Researcher: The binder covers a patch of the OV-16 antigen made of a short helix, nearby loops and a little strand surface.

The target sequence is: MVQKGILQRGEDSTFSPPSTQRSSLSDQLIFPLARDTRRTTSVTPIMSLSDHAEKLSRSLEQAKLVPGSAEPLIPAGFAPTTRLEVSFAGKTVDAGNFFRAGECKVAPSVSFGAEAGASSGASYTLFLTDPDAPTPDNPQFAFWRHWVLPGLQPLSGDAAVAQTKPALTEFLGPGPKDDSKPHRYLFLLYREPEGLDLKKEDVGGEEFVQRRSWKPAEFAEKHGLKLVAANWMTCAGDGWTE

The starting 76-residue minibinder is: DAEEILELIRALFEYVEDMEKHGMEGGMLEPIRESAEKLYRRLMKNRDKISKKKLKESKERVKKIRETLEILRKKQ

Structure prediction before any mutation:
Amino acid sequence: MVQKGILQRGEDSTFSPPSTQRSSLSDQLIFPLARDTRRTTSVTPIMSLSDHAEKLSRSLEQAKLVPGSAEPLIPAGFAPTTRLEVSFAGKTVDAGNFFRAGECKVAPSVSFGAEAGASSGASYTLFLTDPDAPTPDNPQFAFWRHWVLPGLQPLSGDAAVAQTKPALTEFLGPGPKDDSKPHRYLFLLYREPEGLDLKKEDVGGEEFVQRRSWKPAEFAEKHGLKLVAANWMTCAGDGWTE
Amino acid sequence: DAEEILELIRALFEYVEDMEKHGMEGGMLEPIRESAEKLYRRLMKNRDKISKKKLKESKERVKKIRETLEILRKKQ
């Protein structure tokens, strides 16, 4: 069921003979969701997609994200067609729960199931972006581009996800200032149109300060990206006090 | 291209000054340092296309970025 792999080509050293004919044979990051439960009993039911959508929608409204700061990115009445699961070292992102920046230094695990009716070759792009930069009270650098990861492919029939392309914007964890109130961080999953092949220049450059003032809604529209799932968290600096 | 490098250095300098004033998350220090050094290499590669005055100003900004990052690193 779960296909194991690593992001690099093959299972061994970088000096393997070149095998350029099958790019899909690269080692892949696999995010298994399920364990064999024949020995143990799971008591955590999986929420229906419509229940998930309602929970998500309420959380966005309560946080003034939709309507509000994320309205350009997440349309009112958005109905997700899959669940985006995100975890930092075993701590699950769940529609507005709180993190410290020190918990988010390493890229999270990401998983989602295939959309009903989607072709077997469907490919997806993930954003991580912040509408509250440099602070929620004065967000003059909104949106901050933390991560743009194209070419995600759910494996057949499960939530494991293959990473088939390198990031267009490398993961940079939340870095809110210690004297700032928590920022809201949006994880947005988009279905790619067939044959999409983006370059780093398309997202606005790779330098640190070029992550500021990104226009993710315009980027998504320009490239035919269709929103299919969302999740979010709040995060404060390790030195922030309530 | 040359003007872009100058503006990126100025923007990074202002970002680092703001971080020093307001506290910061330590995970940002190394990404910022790497960006500063990359921009410095680009600056020097293109120095023949840049006025002496602007080159001097940008080199001084990079020097100040390095100094501030070291101060912030020691606070970690």

What does that patch offer?

Modeller: The target's helix carries hydrophobic Phe208 and Val209, and its loops supply Leu172, acidic Glu206 and Glu207, and basic Lys177. Every structure and outcome here is computed, with nothing measured in a lab.

Researcher: The binder's His22 rests against target Lys177, and its Lys38 forms salt bridges with target Glu206 and Glu207. Would changing His22 to Leu and Lys38 to Trp make binding weaker or stronger?

Modeller: Much weaker, the prediction says. Leu22 only grazes target Asp179, while Trp38 lies against Glu207 without pairing charges. The binder shifts, and its Arg42 loses a salt bridge too. Removing positive charge beside the acidic loop is a plausible cause.

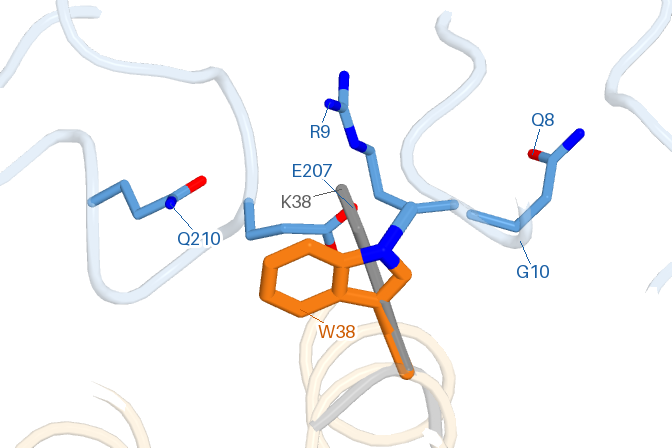
Lys38 to Trp near target Glu207 and Gln210, the old binder overlaid on the new pose, with the old side chain gray, the new orange and target residues blue. The close-ups each come from a single predicted structure, whose polar contacts are dashed; the text goes by what most predictions agree on, which may be fewer bonds.

Researcher: Met28, in the binder's second helix, touches target Leu172, Gly175 and Phe208. After Met28 to Leu, with His22 to Lys beside Lys177, does the binder attach better?

Modeller: No, it is predicted to attach less well. Leu28 keeps Leu172 and Phe208 but misses Gly175, Lys22 hardly reaches Lys177, and binder Ser35 loses its hydrogen bond to Glu207. Repulsion between the lysines may contribute, though neither change is isolated.

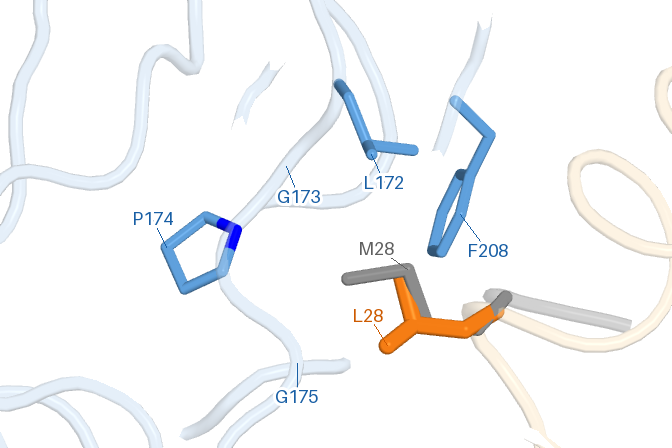
Met28 to Leu, with target Leu172, Gly175 and Phe208.

Researcher: On the binder's first helix, Leu12 meets target Val209 and Tyr15 meets target Phe208. With Leu12 to Phe and Tyr15 to Phe, does it still hold on as well?

Modeller: No, its modelled hold is far poorer, with no reliable placement to read contacts from. A ring may crowd position 12, or the Tyr15 hydroxyl may matter.

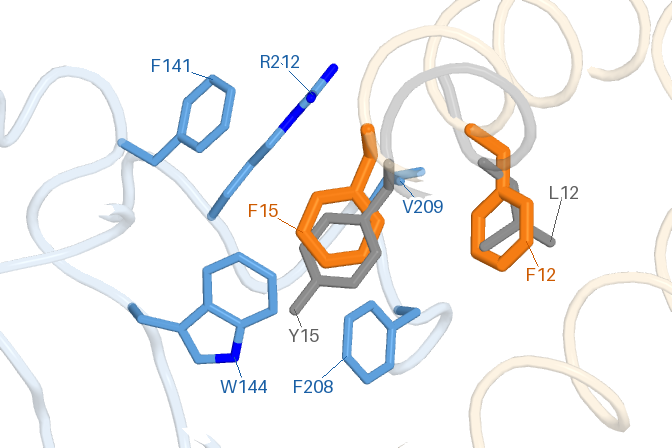
Leu12 to Phe and Tyr15 to Phe, with target Trp144, Phe208 and Val209.

Researcher: At those same contacts, take Leu12 to Ile and Tyr15 to Ile. True or false: this variant binds less tightly than the parent sequence.

Modeller: True, and by a large predicted margin. Both isoleucines touch target Val209 and Ile15 also touches Phe208, but the binder sits differently. Isoleucine branches close to the backbone, so it may fit this helix face poorly despite being hydrophobic.

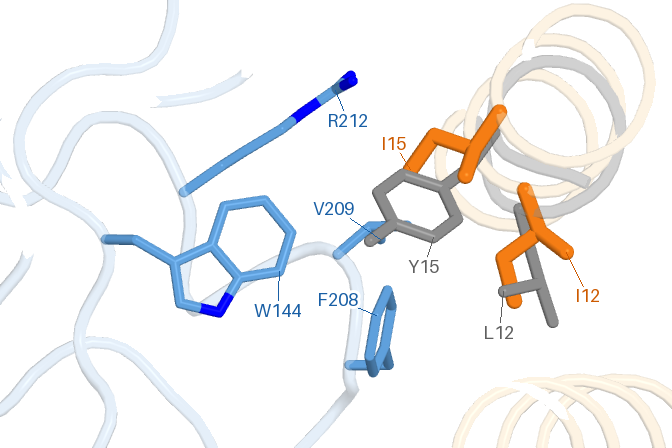
Leu12 to Ile and Tyr15 to Ile, with target Trp144, Phe208 and Val209.

Researcher: Where does Leu12 to Phe with His22 to Lys land, changing the contacts with target Val209 and Lys177?

Modeller: Far below the parent sequence in the prediction, without a trustworthy pose. Each change also appears in another weakened variant, but never alone, so either could be responsible.

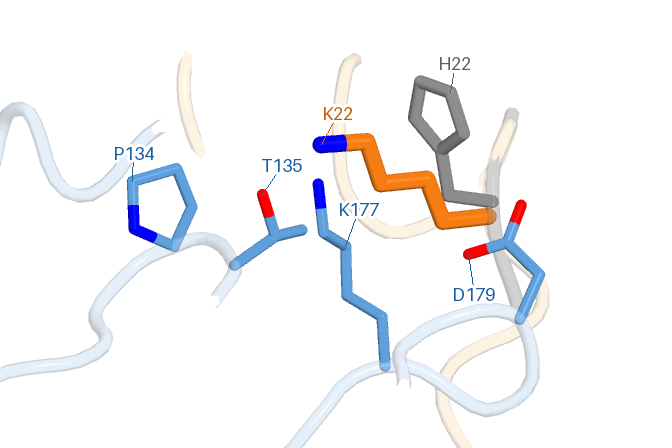
His22 to Lys, overlaid on the parent's pose, with target Lys177 and Asp179.

Researcher: Binder Met28 lies against target Leu172, Gly175 and Phe208, and Lys38 pairs with the target's glutamates. Does Met28 to Tyr with Lys38 to Arg strengthen the hold?

Modeller: Yes, predicted binding strengthens, and this becomes the parent sequence. Tyr28 keeps those contacts, adds target Pro174 and hydrogen bonds to the backbone of Gly173 and Gly175. Arg38 keeps the salt bridges and lies against both glutamates, while binder Ser35 gains packing and a backbone hydrogen bond with Phe208. The ring probably suits the loop, and arginine offers a broader charged group, but the credit cannot be divided.

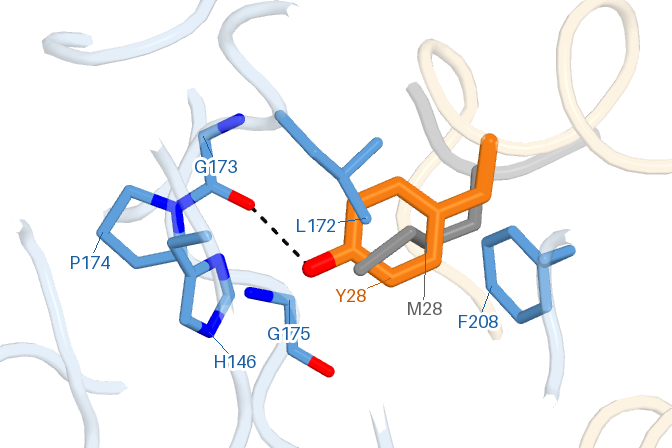
Met28 to Tyr, with target Leu172, Gly173, Pro174, Gly175 and Phe208.

Researcher: Binder Ile32 touches target Phe208, and Ser35 hydrogen bonds to target Glu207 and the Phe208 backbone. Would Ile32 to Phe with Ser35 to Leu bind more weakly or more strongly?

Modeller: Far more weakly, as modelled, and no dependable pose emerges. Leucine's side chain cannot make serine's hydrogen bonds, and both larger residues may crowd Phe208.

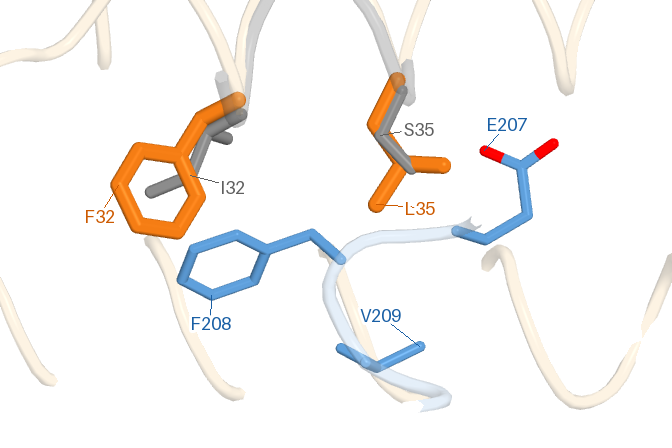
Ile32 to Phe and Ser35 to Leu, overlaid on the parent's pose, with target Glu207, Phe208 and Val209.

Researcher: After His22 to Glu, beside target Lys177, and Tyr28 to Met, against the target's Leu172 loop, does the binder attach better?

Modeller: No, it is expected to attach about as before, so the parent stays. Glu22 only brushes Lys177. Met28 touches Leu172 and Phe208 without the tyrosine's hydrogen bonds. This hints that Arg38 matters to the earlier gain, unless Glu22 compensates here.

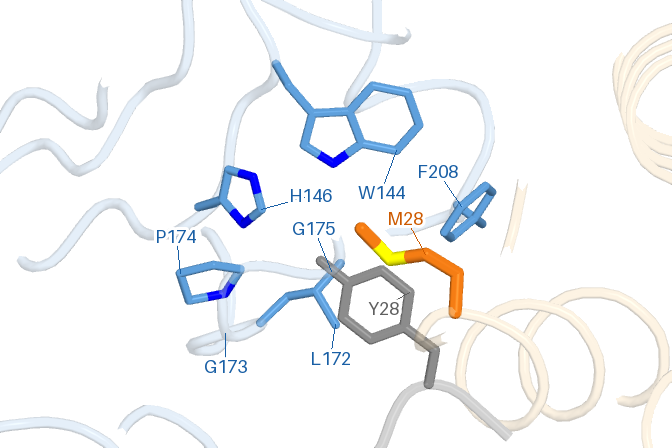
Tyr28 to Met, with target Leu172, Gly173, Gly175 and Phe208.

Researcher: Gly23, in the binder's loop, scarcely meets target Lys177, while Ser35 bonds to target Glu207 and Phe208. With Gly23 to His and Ser35 to Tyr, does it hold on as well?

Modeller: No, the computed hold is much poorer and the placement uncertain. Tyrosine may be too large for serine's site, and losing glycine may strain the loop.

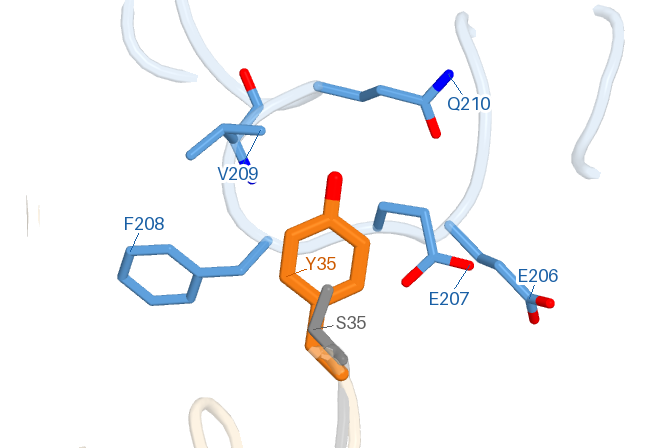
Ser35 to Tyr, overlaid on the parent's pose, with target Glu207, Phe208 and Val209.

Researcher: Binder Tyr28 bonds to the target's loop backbone, and Met44 makes no lasting contact. True or false: Tyr28 to Phe with Met44 to Glu binds less tightly.

Modeller: False; predicted binding is roughly equal, and neither change is kept. Phe28 retains the packing without the hydrogen bonds, and Glu44 stays off the interface. The hydroxyl therefore seems dispensable.

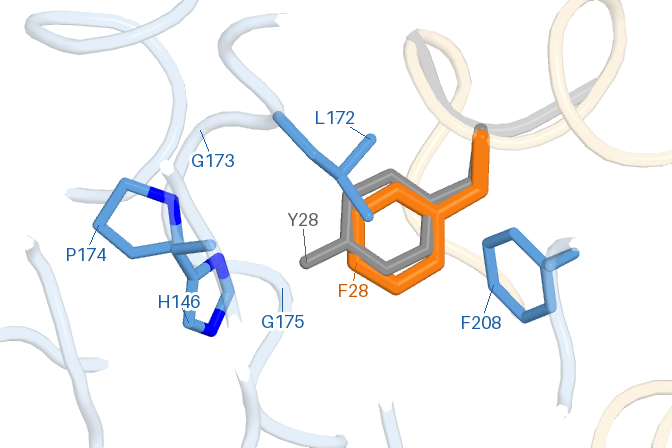
Tyr28 to Phe, with target Leu172, Pro174, Gly175 and Phe208.

Researcher: Binder Tyr28 and Ile32 both touch target Phe208. Where does Tyr28 to His with Ile32 to Tyr land?

Modeller: Below the parent sequence, by prediction. Tyr32 still meets Phe208, but the binder moves, His28 leaves the loop for target Lys105, and Leu12 loses target Val209. A more polar ring at 28 or extra bulk at 32 could explain the move.

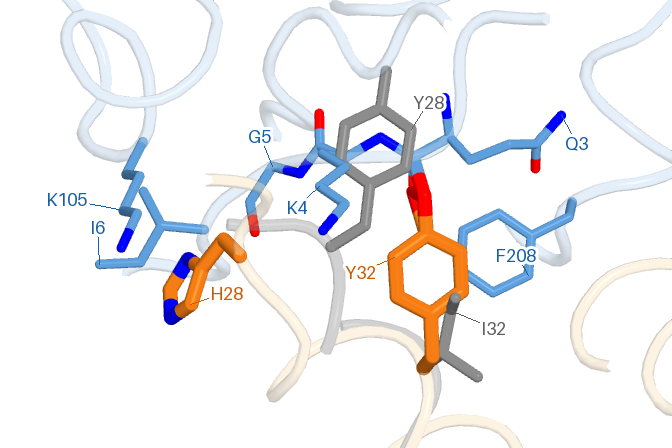
Tyr28 to His and Ile32 to Tyr, the old binder overlaid on the new pose, with target Lys105 and Phe208.

Researcher: Binder Ala11 contacts target Val209, and Pro31 contacts target Leu172 and Phe208. Does Ala11 to Tyr with Pro31 to Arg strengthen the hold?

Modeller: No, modelled binding stays roughly level, and the parent is retained. Tyr11 adds target Arg212. Arg31 keeps Leu172 and bonds to the target's Phe171 backbone, but sits near target Arg211, where repulsion may offset the new contacts.

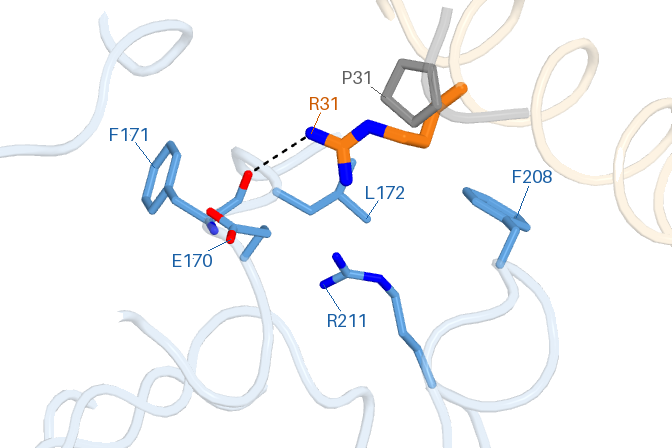
Pro31 to Arg, with target Phe171, Leu172 and Arg211.

Researcher: Binder Leu8 leans on target Gln210, and Ser35 bonds to target Glu207 and Phe208. Would Leu8 to Gln with Ser35 to Lys make binding weaker or stronger?

Modeller: Much weaker, as computed, with no settled placement. Lysine, like leucine and tyrosine, may be too big for position 35, although each comes with a second change.

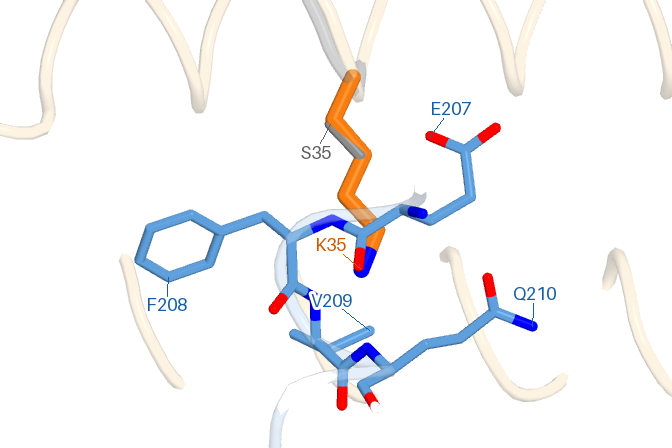
Ser35 to Lys, overlaid on the parent's pose, with target Glu207, Phe208 and Val209.

Researcher: Met24, in the binder's loop, has no stable target contact. After Met24 to Ser, with Pro31 to Ala beside target Leu172 and Phe208, does the binder attach better?

Modeller: Yes, it is predicted to attach better, and both changes enter the parent sequence. Ser24 just brushes target Lys177, and Ala31 touches Phe208. Binder Tyr15 gains target Arg212, while Tyr28 gains target Trp144 and His146 but loses its Gly173 bond. Replacing proline with a small residue may let the second helix settle more closely, though Ser24 could also contribute.

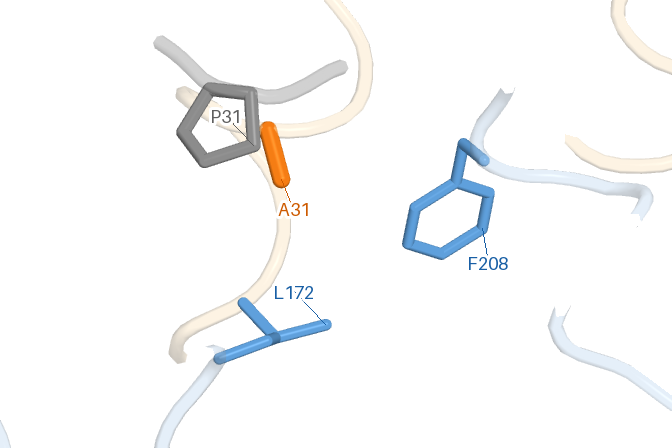
Pro31 to Ala, with target Leu172 and Phe208.

Researcher: Binder Leu8 touches target Gln210, and Arg38 pairs with target Glu206 and Glu207. With Leu8 to Val and Arg38 to Met, does it still hold on as well?

Modeller: No, the expected hold is far weaker. Val8 keeps Gln210, but Met38 hardly reaches Glu207, and binder Tyr15 and Tyr28 both lose target Trp144. The missing salt bridges are the likeliest cause.

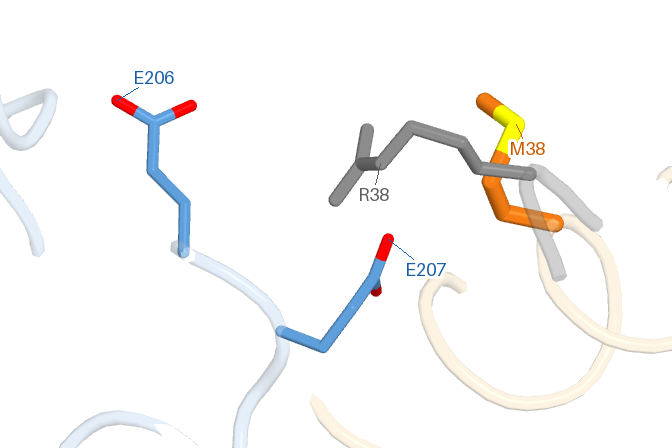
Arg38 to Met, with target Glu206 and Glu207.

Researcher: Which design is best overall?

Modeller: The one carrying Met24 to Ser, Met28 to Tyr, Pro31 to Ala and Lys38 to Arg. It is predicted to bind far better than the start, with a confidently modelled interface.

Its sequence is: DAEEILELIRALFEYVEDMEKHGSEGGYLEAIRESAERLYRRLMKNRDKISKKKLKESKERVKKIRETLEILRKKQ

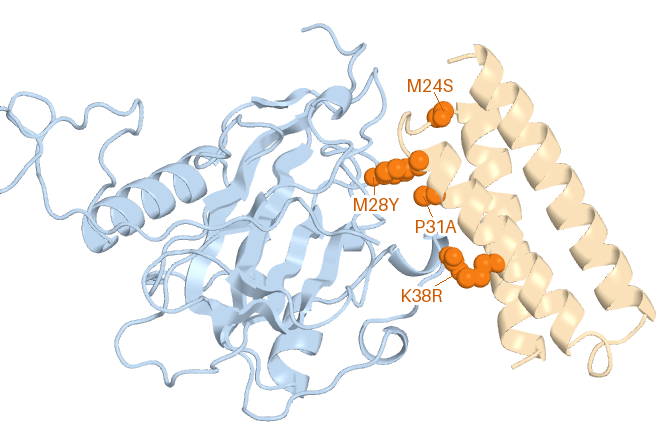
The final complex, target pale blue and binder pale orange, with side chains that differ from the start as orange spheres.

Researcher: What does this target want from a binder?

Modeller: The predictions favor a snug hydrophobic cover for target Phe208 and Val209: binder Leu12, Tyr15, Ile32, a small Ala31, and Tyr or Phe at 28 reaching the target's Leu172 loop. They also favor a small hydrogen-bonding serine at 35, and positive charge at 38 and 42 facing the target's glutamates. With the caution that changes come in pairs, they argue against neutralizing 38, enlarging 32 or 35, reshaping 12 and 15, or placing lysine at 22 beside target Lys177.